Reading a nanobody's interface with RsfS

The target is the bacterial ribosomal silencing factor RsfS: MATSKQLKGDNPETRLALISDCLDNEKADDISFYDLHDKSQLADYMVIATGRSTTHVKALAKKLVEKCKSKGIRDIKTEGDTHGDWVLVDVGDVIVHLFRDEVRRFYDMDKLWEECGMDNAPKSLESATAR

The starting binder is this nanobody, numbered sequentially like the target: QVQLVESGGGLVQTGGSLRLSCAASGRTFSKLSMGWFRQAPGKEREFVSSINRDGSVTFYANSVKGRFTISRDNAKNTVYLQMNSLKAEDTAVYYCAANPREILNYKNEKGYDYWGQGTQVTVSS

Folding the sequences together gives this model.
């Protein structure tokens, strides 16, 4: 009965479901999902969500990390500014971007990924996350 | 251009089951993400469930988790909603919706461009 997708967070789809449920329960806005299988080798899915304030963005990130750890996920990295304008939570196969609304529009993540989806995607993504 | 036609609604007793179907035509079904929404009289339309293009990812409203199952058959251009353990509060017009874009804002009506005309589900004691 145990499968590679056992609900302890061991496949991309179960991680995506856990993440989206967590963000929804914590009242994130405009939870949007991208399938990255044909666009990037670094992740299978990207999730973008909006917090109502810098405090809310930081709380979303914290709750998300707590929830993922509670399900046995160990490969979690959090990056971004300390003010809560933009936080990246790297959950391995799923990358989560949490923005305040005006910051989300300014960075235009769809355009960034369109550019990275060319042959240089891993290098461009590494540059973005290394900051 | 996508046309969506729902079917399978009807009258059912509390605790019963129904299976809704939504047939799609006009565009390549395998490139559509699909959703189900519902609207009770006097209330705003609300998210029920959605499914991505190949069926590998599904989302559910908390009120239906464990009772409703969304699925799709791309060979038949059809998405389904299996509804079990029905309650009076499930009474509503159920709408099928389609999103042709790669980004899916799955809970928001604005994430979907095409809509069916709805099918009535009535749950009585």
């Amino acid at each position: 009965m145990a499968t590679s997708k056992q609900l302890k967070g061991d496949n991309p789809e179960t991680r995506l479901a856990l993440i989206s449920d967590c963000l929804d329960n914590e009242k994130a806005d405009d939870i949007s999902f991208y399938d990255l299988h044909d666009k990037s080798q670094l992740a299978d899915y990207m999730v973008i969500a909006t917090g109502r304030s810098t405090t809310h963005v930081k709380a979303l990130a914290k709750k998300l990390v707590e929830k993922c750890k509670s399900k046995g996920i160990r490969d979690i990295k959090t990056e971004g500014d300390t003010h809560g304008d933009w936080v990246l939570v790297d959950v391995g196969d799923v990358i989560v971007h949490l923005f305040r609304d005006e910051v989300r529009r300014f960075y235009d993540m769809d355009k960034l990924w369109e550019e990275c989806g060319m042959d240089n995607a891993p290098k461009s993504l590494e540059s973005a996350t290394a900051r | 251009q996508v046309q969506l036609v729902e079917s399978g609604g009807g009258l059912v007793q509390t605790g019963g089951s129904l299976r809704l179907s939504c047939a799609a035509s006009g565009r390549t079904f395998s490139k559509l993400s699909m959703g189900w929404f519902r609207q009770a009289p006097g209330k705003e339309r609300e998210f029920v469930s959605s499914i991505n293009r190949d069926g590998s990812v599904t989302f559910y409203a908390n009120s239906v988790k464990g009772r409703f199952t969304i699925s799709r058959d791309n060979a038949k251009n059809t998405v389904y909603l299996q509804m079990n353990s029905l309650k009076a509060e499930d009474t509503a017009v159920y709408y099928c919706a389609a999103n042709p874009r790669e980004i899916l804002n799955y809970k928001n009506e604005k994430g979907y461009d095409y809509w069916g005309q709805g099918t009535q589900v009535t749950v009585s004691s």

All structures here are computed models of the target with its binder, and all binding outcomes are predictions rather than measurements.

The starting nanobody is our first template, the design each variant is compared with. Its Tyr106, in CDR3, rests against the target's Ser20 and Ile31. Suppose we say Tyr106Phe would impair recognition. True? True, and severely, by prediction. The model finds no reliable binding arrangement. Only a hydroxyl has gone, so that group probably matters on this polar surface.

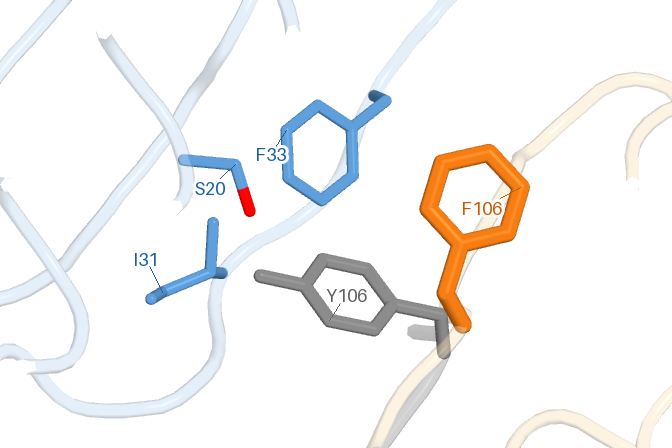
Tyr106Phe near the target's Ser20, Ile31 and Phe33, with the old side chain gray, the new one orange and target residues blue. Each close-up shows one of several predicted models, with close polar atoms joined by dashes; the text follows the consensus of the predictions, so the two can differ.

The binder's Leu104 lies against the target's Phe33, and their backbones share a hydrogen bond. Is Leu104Met a stronger or weaker binder than the template? Neither: it is predicted to be about on par, and the template stays. Methionine keeps both interactions, plausibly because it is similarly hydrophobic and the bond needs only backbone atoms.

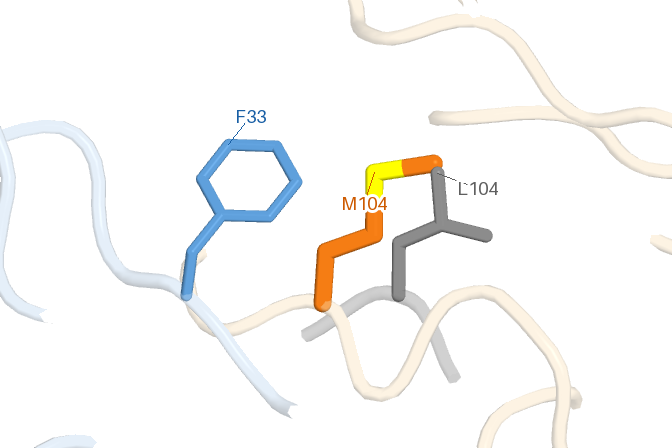
Leu104Met beside the target's Phe33.

In CDR2, Val57 nestles against the target's Leu16, Phe33 and Tyr45, while CDR3's Asn108 grazes target Asp30. Does the nanobody bind better with Val57Leu and Asn108Ser? No, it is predicted to bind far worse, with no dependable placement. Leucine may crowd a spot that fits valine, though either mutation could be responsible.

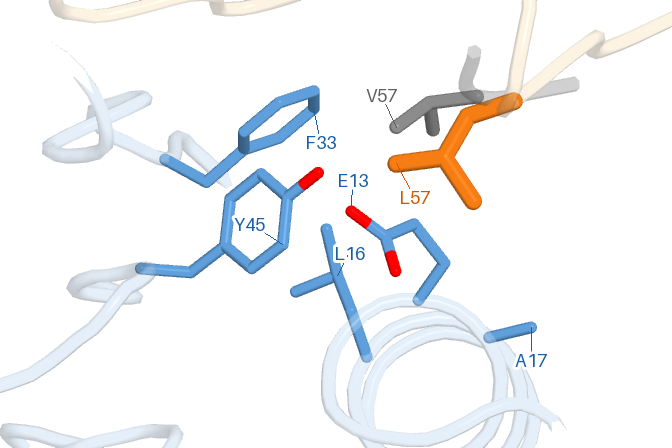
Val57Leu among the target's Leu16, Phe33 and Tyr45.

The next step pairs Leu104Tyr, facing the target's Phe33, with Tyr106Ile, facing its Ser20 and Ile31. Is this variant predicted to be the better binder? No, much worse, and its position on the target is uncertain. Losing Tyr106 may be enough, but the new bulk at 104 could contribute.

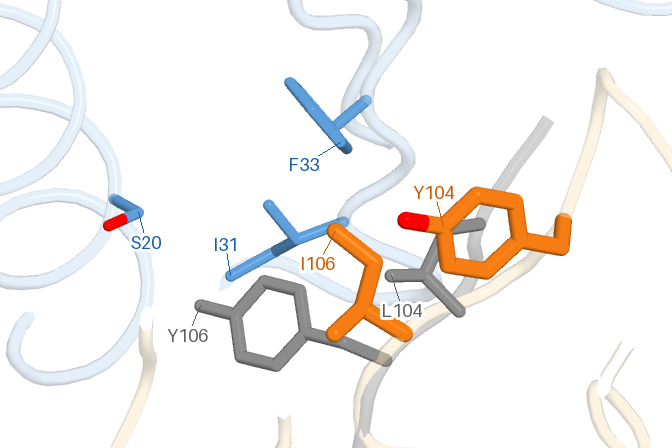
Leu104Tyr and Tyr106Ile with the target's Ser20, Ile31 and Phe33.

The binder's Ile103 leans on the target's Ser32 and Tyr34. What would you expect from Ile103Met with Tyr106Gly, which strips the ring from beside target Ser20 and Ile31? Expect much weaker binding, probably. No convincing complex emerges. The missing tyrosine is the likelier cause, though methionine's effect cannot be separated.

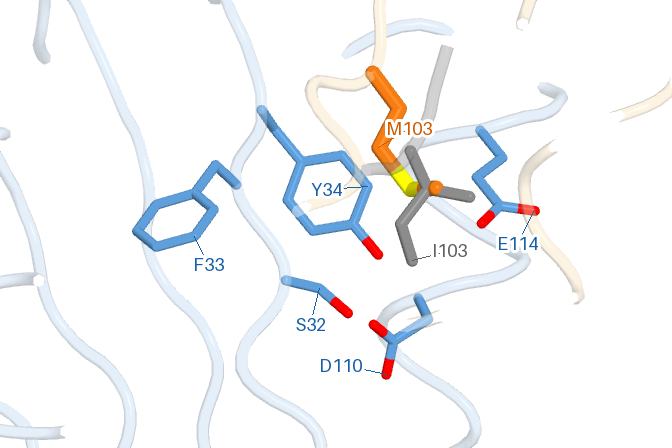
Ile103Met near the target's Ser32, Tyr34 and Asp110.

CDR2's Ser56 only brushes the target's Glu13 and Tyr45, and Leu104 still holds target Phe33. Ser56Arg with Leu104Val would impair recognition: true? Not true; predicted recognition improves, and this variant becomes the template. Arg56 forms salt bridges with the target's Glu13 and Asp35, while Val104 keeps the packing and backbone bond. A long positive side chain reaching acidic neighbors is an appealing explanation, but the mutations arrive together.

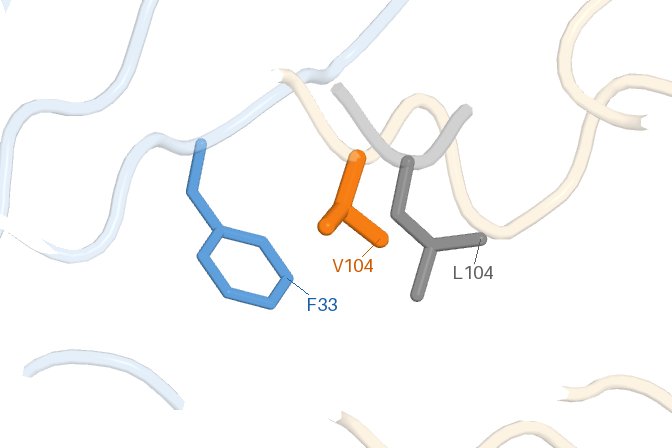
Leu104Val beside the target's Phe33.

In this template, Tyr106 touches the target's Phe33 as well as Ser20 and Ile31. Is Tyr106Phe now stronger or weaker? Far weaker, the model predicts. The binder shifts, the ring retains only Phe33, and the binder's Lys107 and Asn108 lose contacts with target Asp24 and Asp30. The hydroxyl may help seat this whole stretch of CDR3.

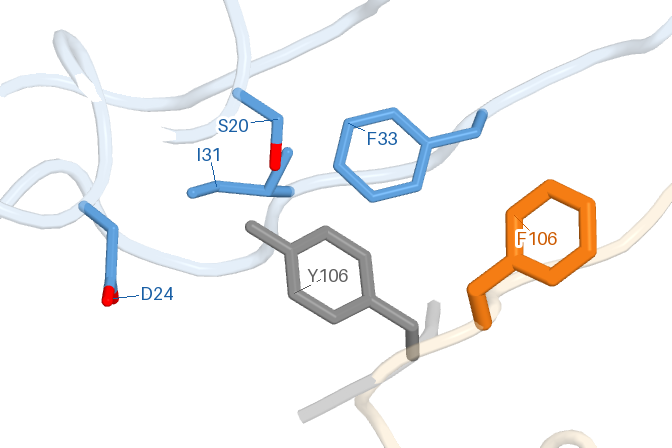
Tyr106Phe with the target's Ser20, Asp24, Ile31 and Phe33.

The binder's Asp54 sits near the target's Asp35, negative against negative. Does binding improve when Asp54Thr accompanies Tyr106Phe, at the site beside target Ser20, Ile31 and Phe33? No, predicted binding is far worse. Thr54 makes no lasting contact, the binder shifts, and Phe106 again keeps only Phe33. Any relief from repulsion apparently cannot offset the missing hydroxyl.

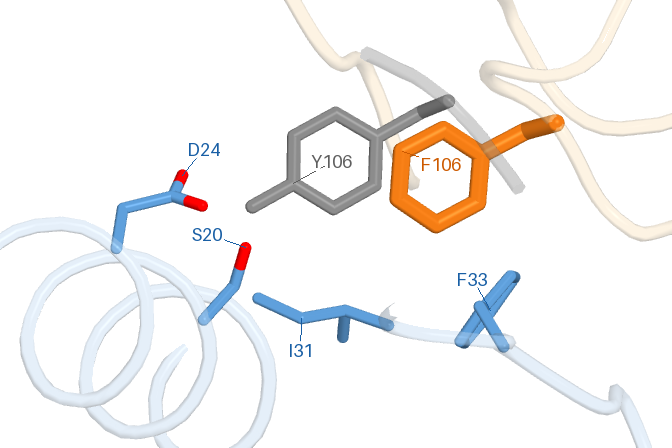
Tyr106Phe near the target's Ser20, Ile31 and Phe33.

The template's Asn105 lightly touches the target's Asp30, Ile31 and Ser32. Is Asn105Leu predicted to be the better binder? No, considerably worse. The nanobody moves so that Leu105 makes a backbone hydrogen bond with target Phe33, while Arg56 and Val57 lose packing against target Glu13. A hydrophobic side chain probably suits the spot beside Asp30 poorly.

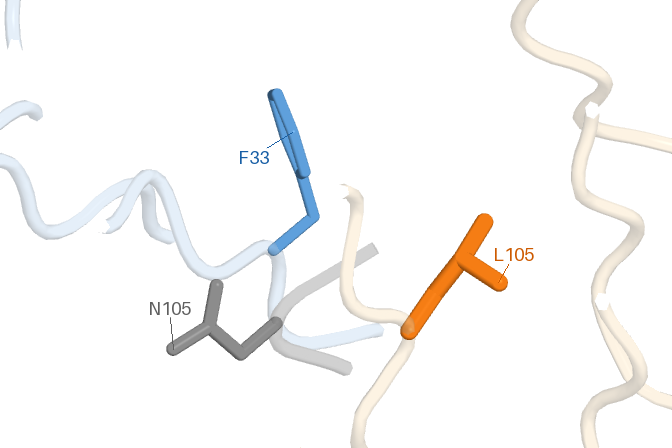
Asn105Leu with the target's Phe33, the old binder laid onto the new arrangement.

The binder's Arg101 rests on the target's Glu114, and Val104 on its Phe33. What would you expect from Arg101Lys with Val104Tyr? Expect much weaker binding, most likely. Lys101 scarcely reaches Glu114. Tyr104 keeps valine's interactions, but Tyr106 loses its packing on target Ser20 and Phe33. The larger ring may disturb the loop, although lysine could share the blame.

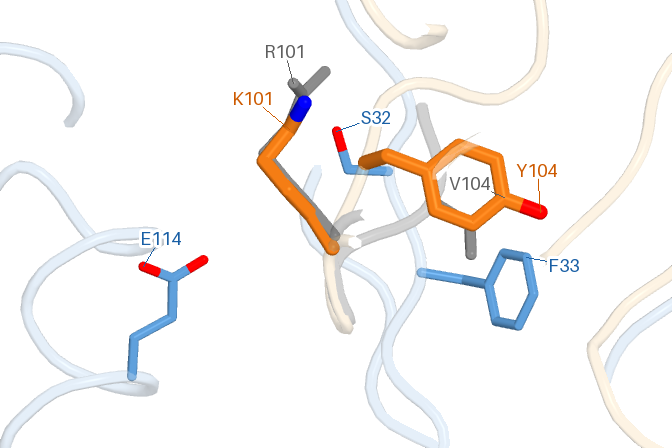
Val104Tyr and Arg101Lys with the target's Ser32, Phe33 and Glu114.

CDR2's Phe59 covers the target's Ser20 and Phe33, which Tyr106 also touches along with Ile31. Phe59Leu with Tyr106Arg would impair recognition: true? True, and the predicted loss is large. The model cannot place the binder with confidence. Removing both rings probably leaves this shared patch poorly covered.

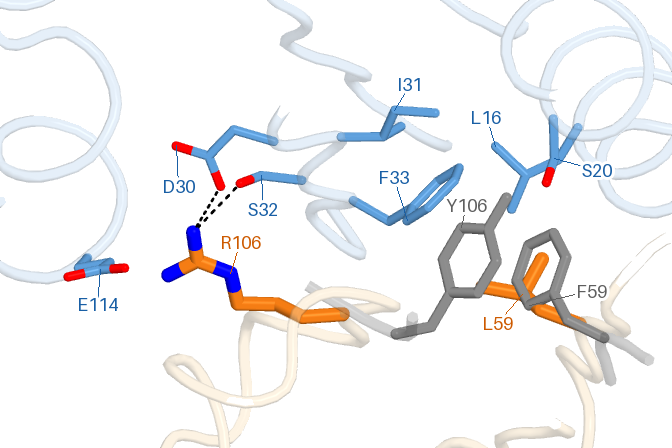
Tyr106Arg and Phe59Leu near the target's Ser20, Ile31 and Phe33.

Ile103 now contacts the target's Tyr34, Asp110 and Glu114. Is Ile103Gln stronger or weaker than the template? Neither; the prediction is about level, so isoleucine stays. Glutamine packs against target Ser32, Tyr34 and Asp110 and hydrogen-bonds to Ser32. This partly polar site seems to accept either chemistry.

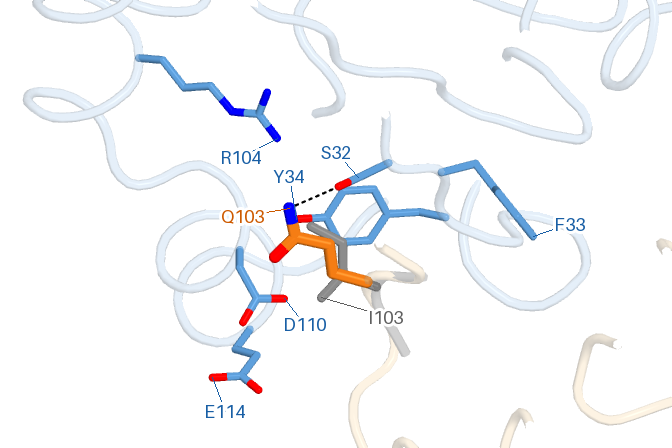
Ile103Gln among the target's Ser32, Tyr34, Asp110 and Glu114.

The binder's Glu102 forms a salt bridge with the target's Lys39, and its Lys107 forms one with target Asp24. Does it bind better with Glu102Asn and Lys107Gly? No, far worse by prediction, with no trustworthy arrangement. Both charges disappear and glycine may loosen the loop, so we cannot tell which loss counts more.

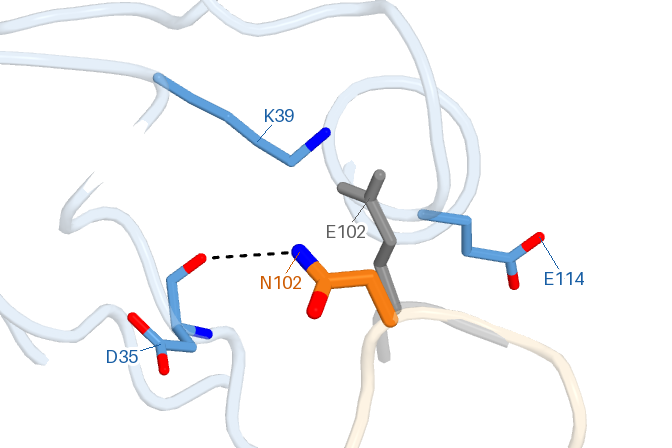
Glu102Asn near the target's Asp35, Lys39 and Glu114.

Consider Ile103Tyr, beside the target's Tyr34, Asp110 and Glu114, with Asn108Tyr, where asparagine hydrogen-bonds to target Asp30. Is this variant predicted to be better? No, worse. Tyr103 keeps Tyr34 and Glu114 but loses Asp110, and Tyr108 merely leans on Asp30. Trading a hydrogen bond for bulk may be costly, though neither mutation is tested alone.

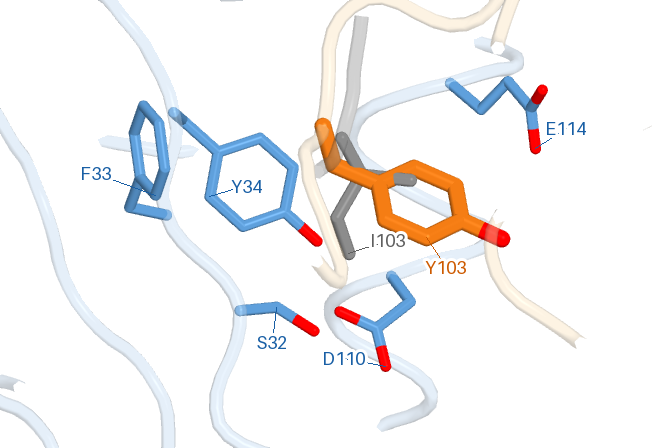
Ile103Tyr with the target's Tyr34, Asp110 and Glu114.

Asn105 still only skims the target's Asp30, Ile31 and Ser32. What would you expect from Asn105Lys? Expect stronger binding, probably, and this variant becomes the template. Lys105 forms a salt bridge with Asp30, and Tyr106 gains a hydrogen bond to target Asp21, although the binder's Lys65 loses its bridge to that residue. Since leucine fared badly at 105, the benefit likely comes from complementary charge.

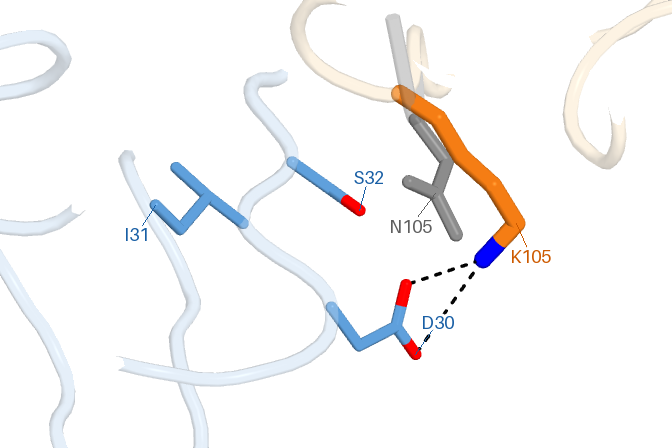
Asn105Lys beside the target's Asp30, Ile31 and Ser32.

Arg56 now makes a salt bridge with the target's Glu13 and a hydrogen bond with its His37, while Val104 holds target Phe33. Arg56Gly with Val104Leu would impair recognition: true? True, and heavily so in the prediction. Gly56 hardly reaches Glu13, whereas Leu104 preserves the packing and backbone bond. That points to arginine's loss as the main cost, without proving it.

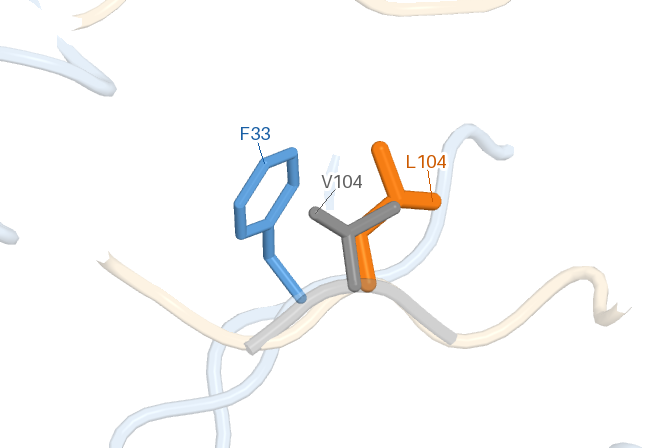
Val104Leu beside the target's Phe33.

Now take Asp54Glu, next to the target's Asp35, with Arg56Tyr, where arginine engages target Glu13 and His37. Is this variant stronger or weaker? It is predicted to be far weaker. Glu54 still faces a like charge, Tyr56 touches Glu13 without a salt bridge, and Val57 loses target Leu16 and Phe33. The missing positive charge is again a likely cause, though the longer acid may contribute.

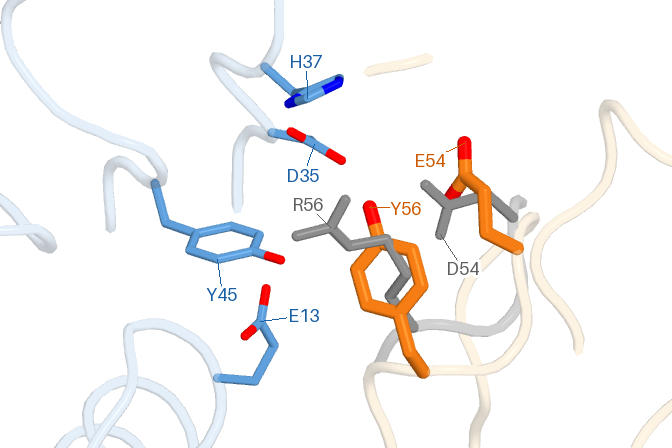
Arg56Tyr and Asp54Glu near the target's Glu13, Asp35 and His37.

The best design overall carries Ser56Arg, Leu104Val and Asn105Lys. It is predicted to bind far better than the starting nanobody, with a confidently modeled interface.

Its sequence is: QVQLVESGGGLVQTGGSLRLSCAASGRTFSKLSMGWFRQAPGKEREFVSSINRDGRVTFYANSVKGRFTISRDNAKNTVYLQMNSLKAEDTAVYYCAANPREIVKYKNEKGYDYWGQGTQVTVSS

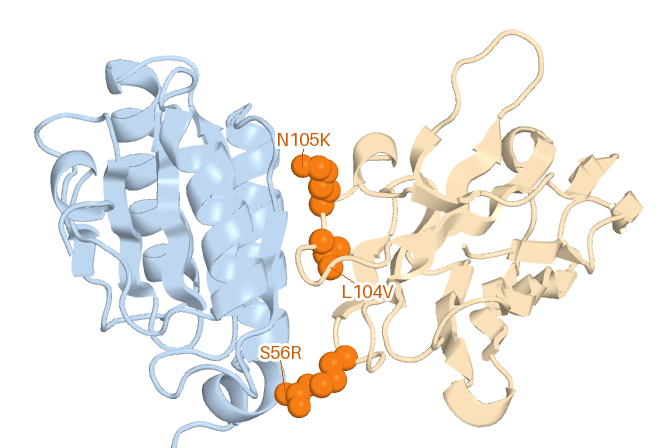
The final complex, with the target pale blue, the binder pale orange and the side chains that differ from the start as orange spheres.

The predictions favor a binder that covers the target's Phe33 with hydrophobic side chains and meets the surrounding acids with positive charge. The binder's Val57 and Phe59 supply that cover, along with a modest aliphatic residue at 104 whose backbone bonds to Phe33. Tyrosine at 106 has the firmest support: it packs against target Ser20, Asp24 and Ile31 and hydrogen-bonds to Asp21 and the Ile31 backbone, and even phenylalanine is a poor substitute.

Around this core, the models favor lysine at 105 for target Asp30 and, on evidence from paired mutations, arginine at 56 for target Glu13 and His37. Binder Glu102, facing target Lys39, is worth retaining, while position 103 accepts isoleucine or glutamine. The predictions argue against replacing Tyr106 or putting leucine at 105 and, less conclusively, against tyrosine at 104, an uncharged residue at 56, or removing the charges at 102 and 107 together.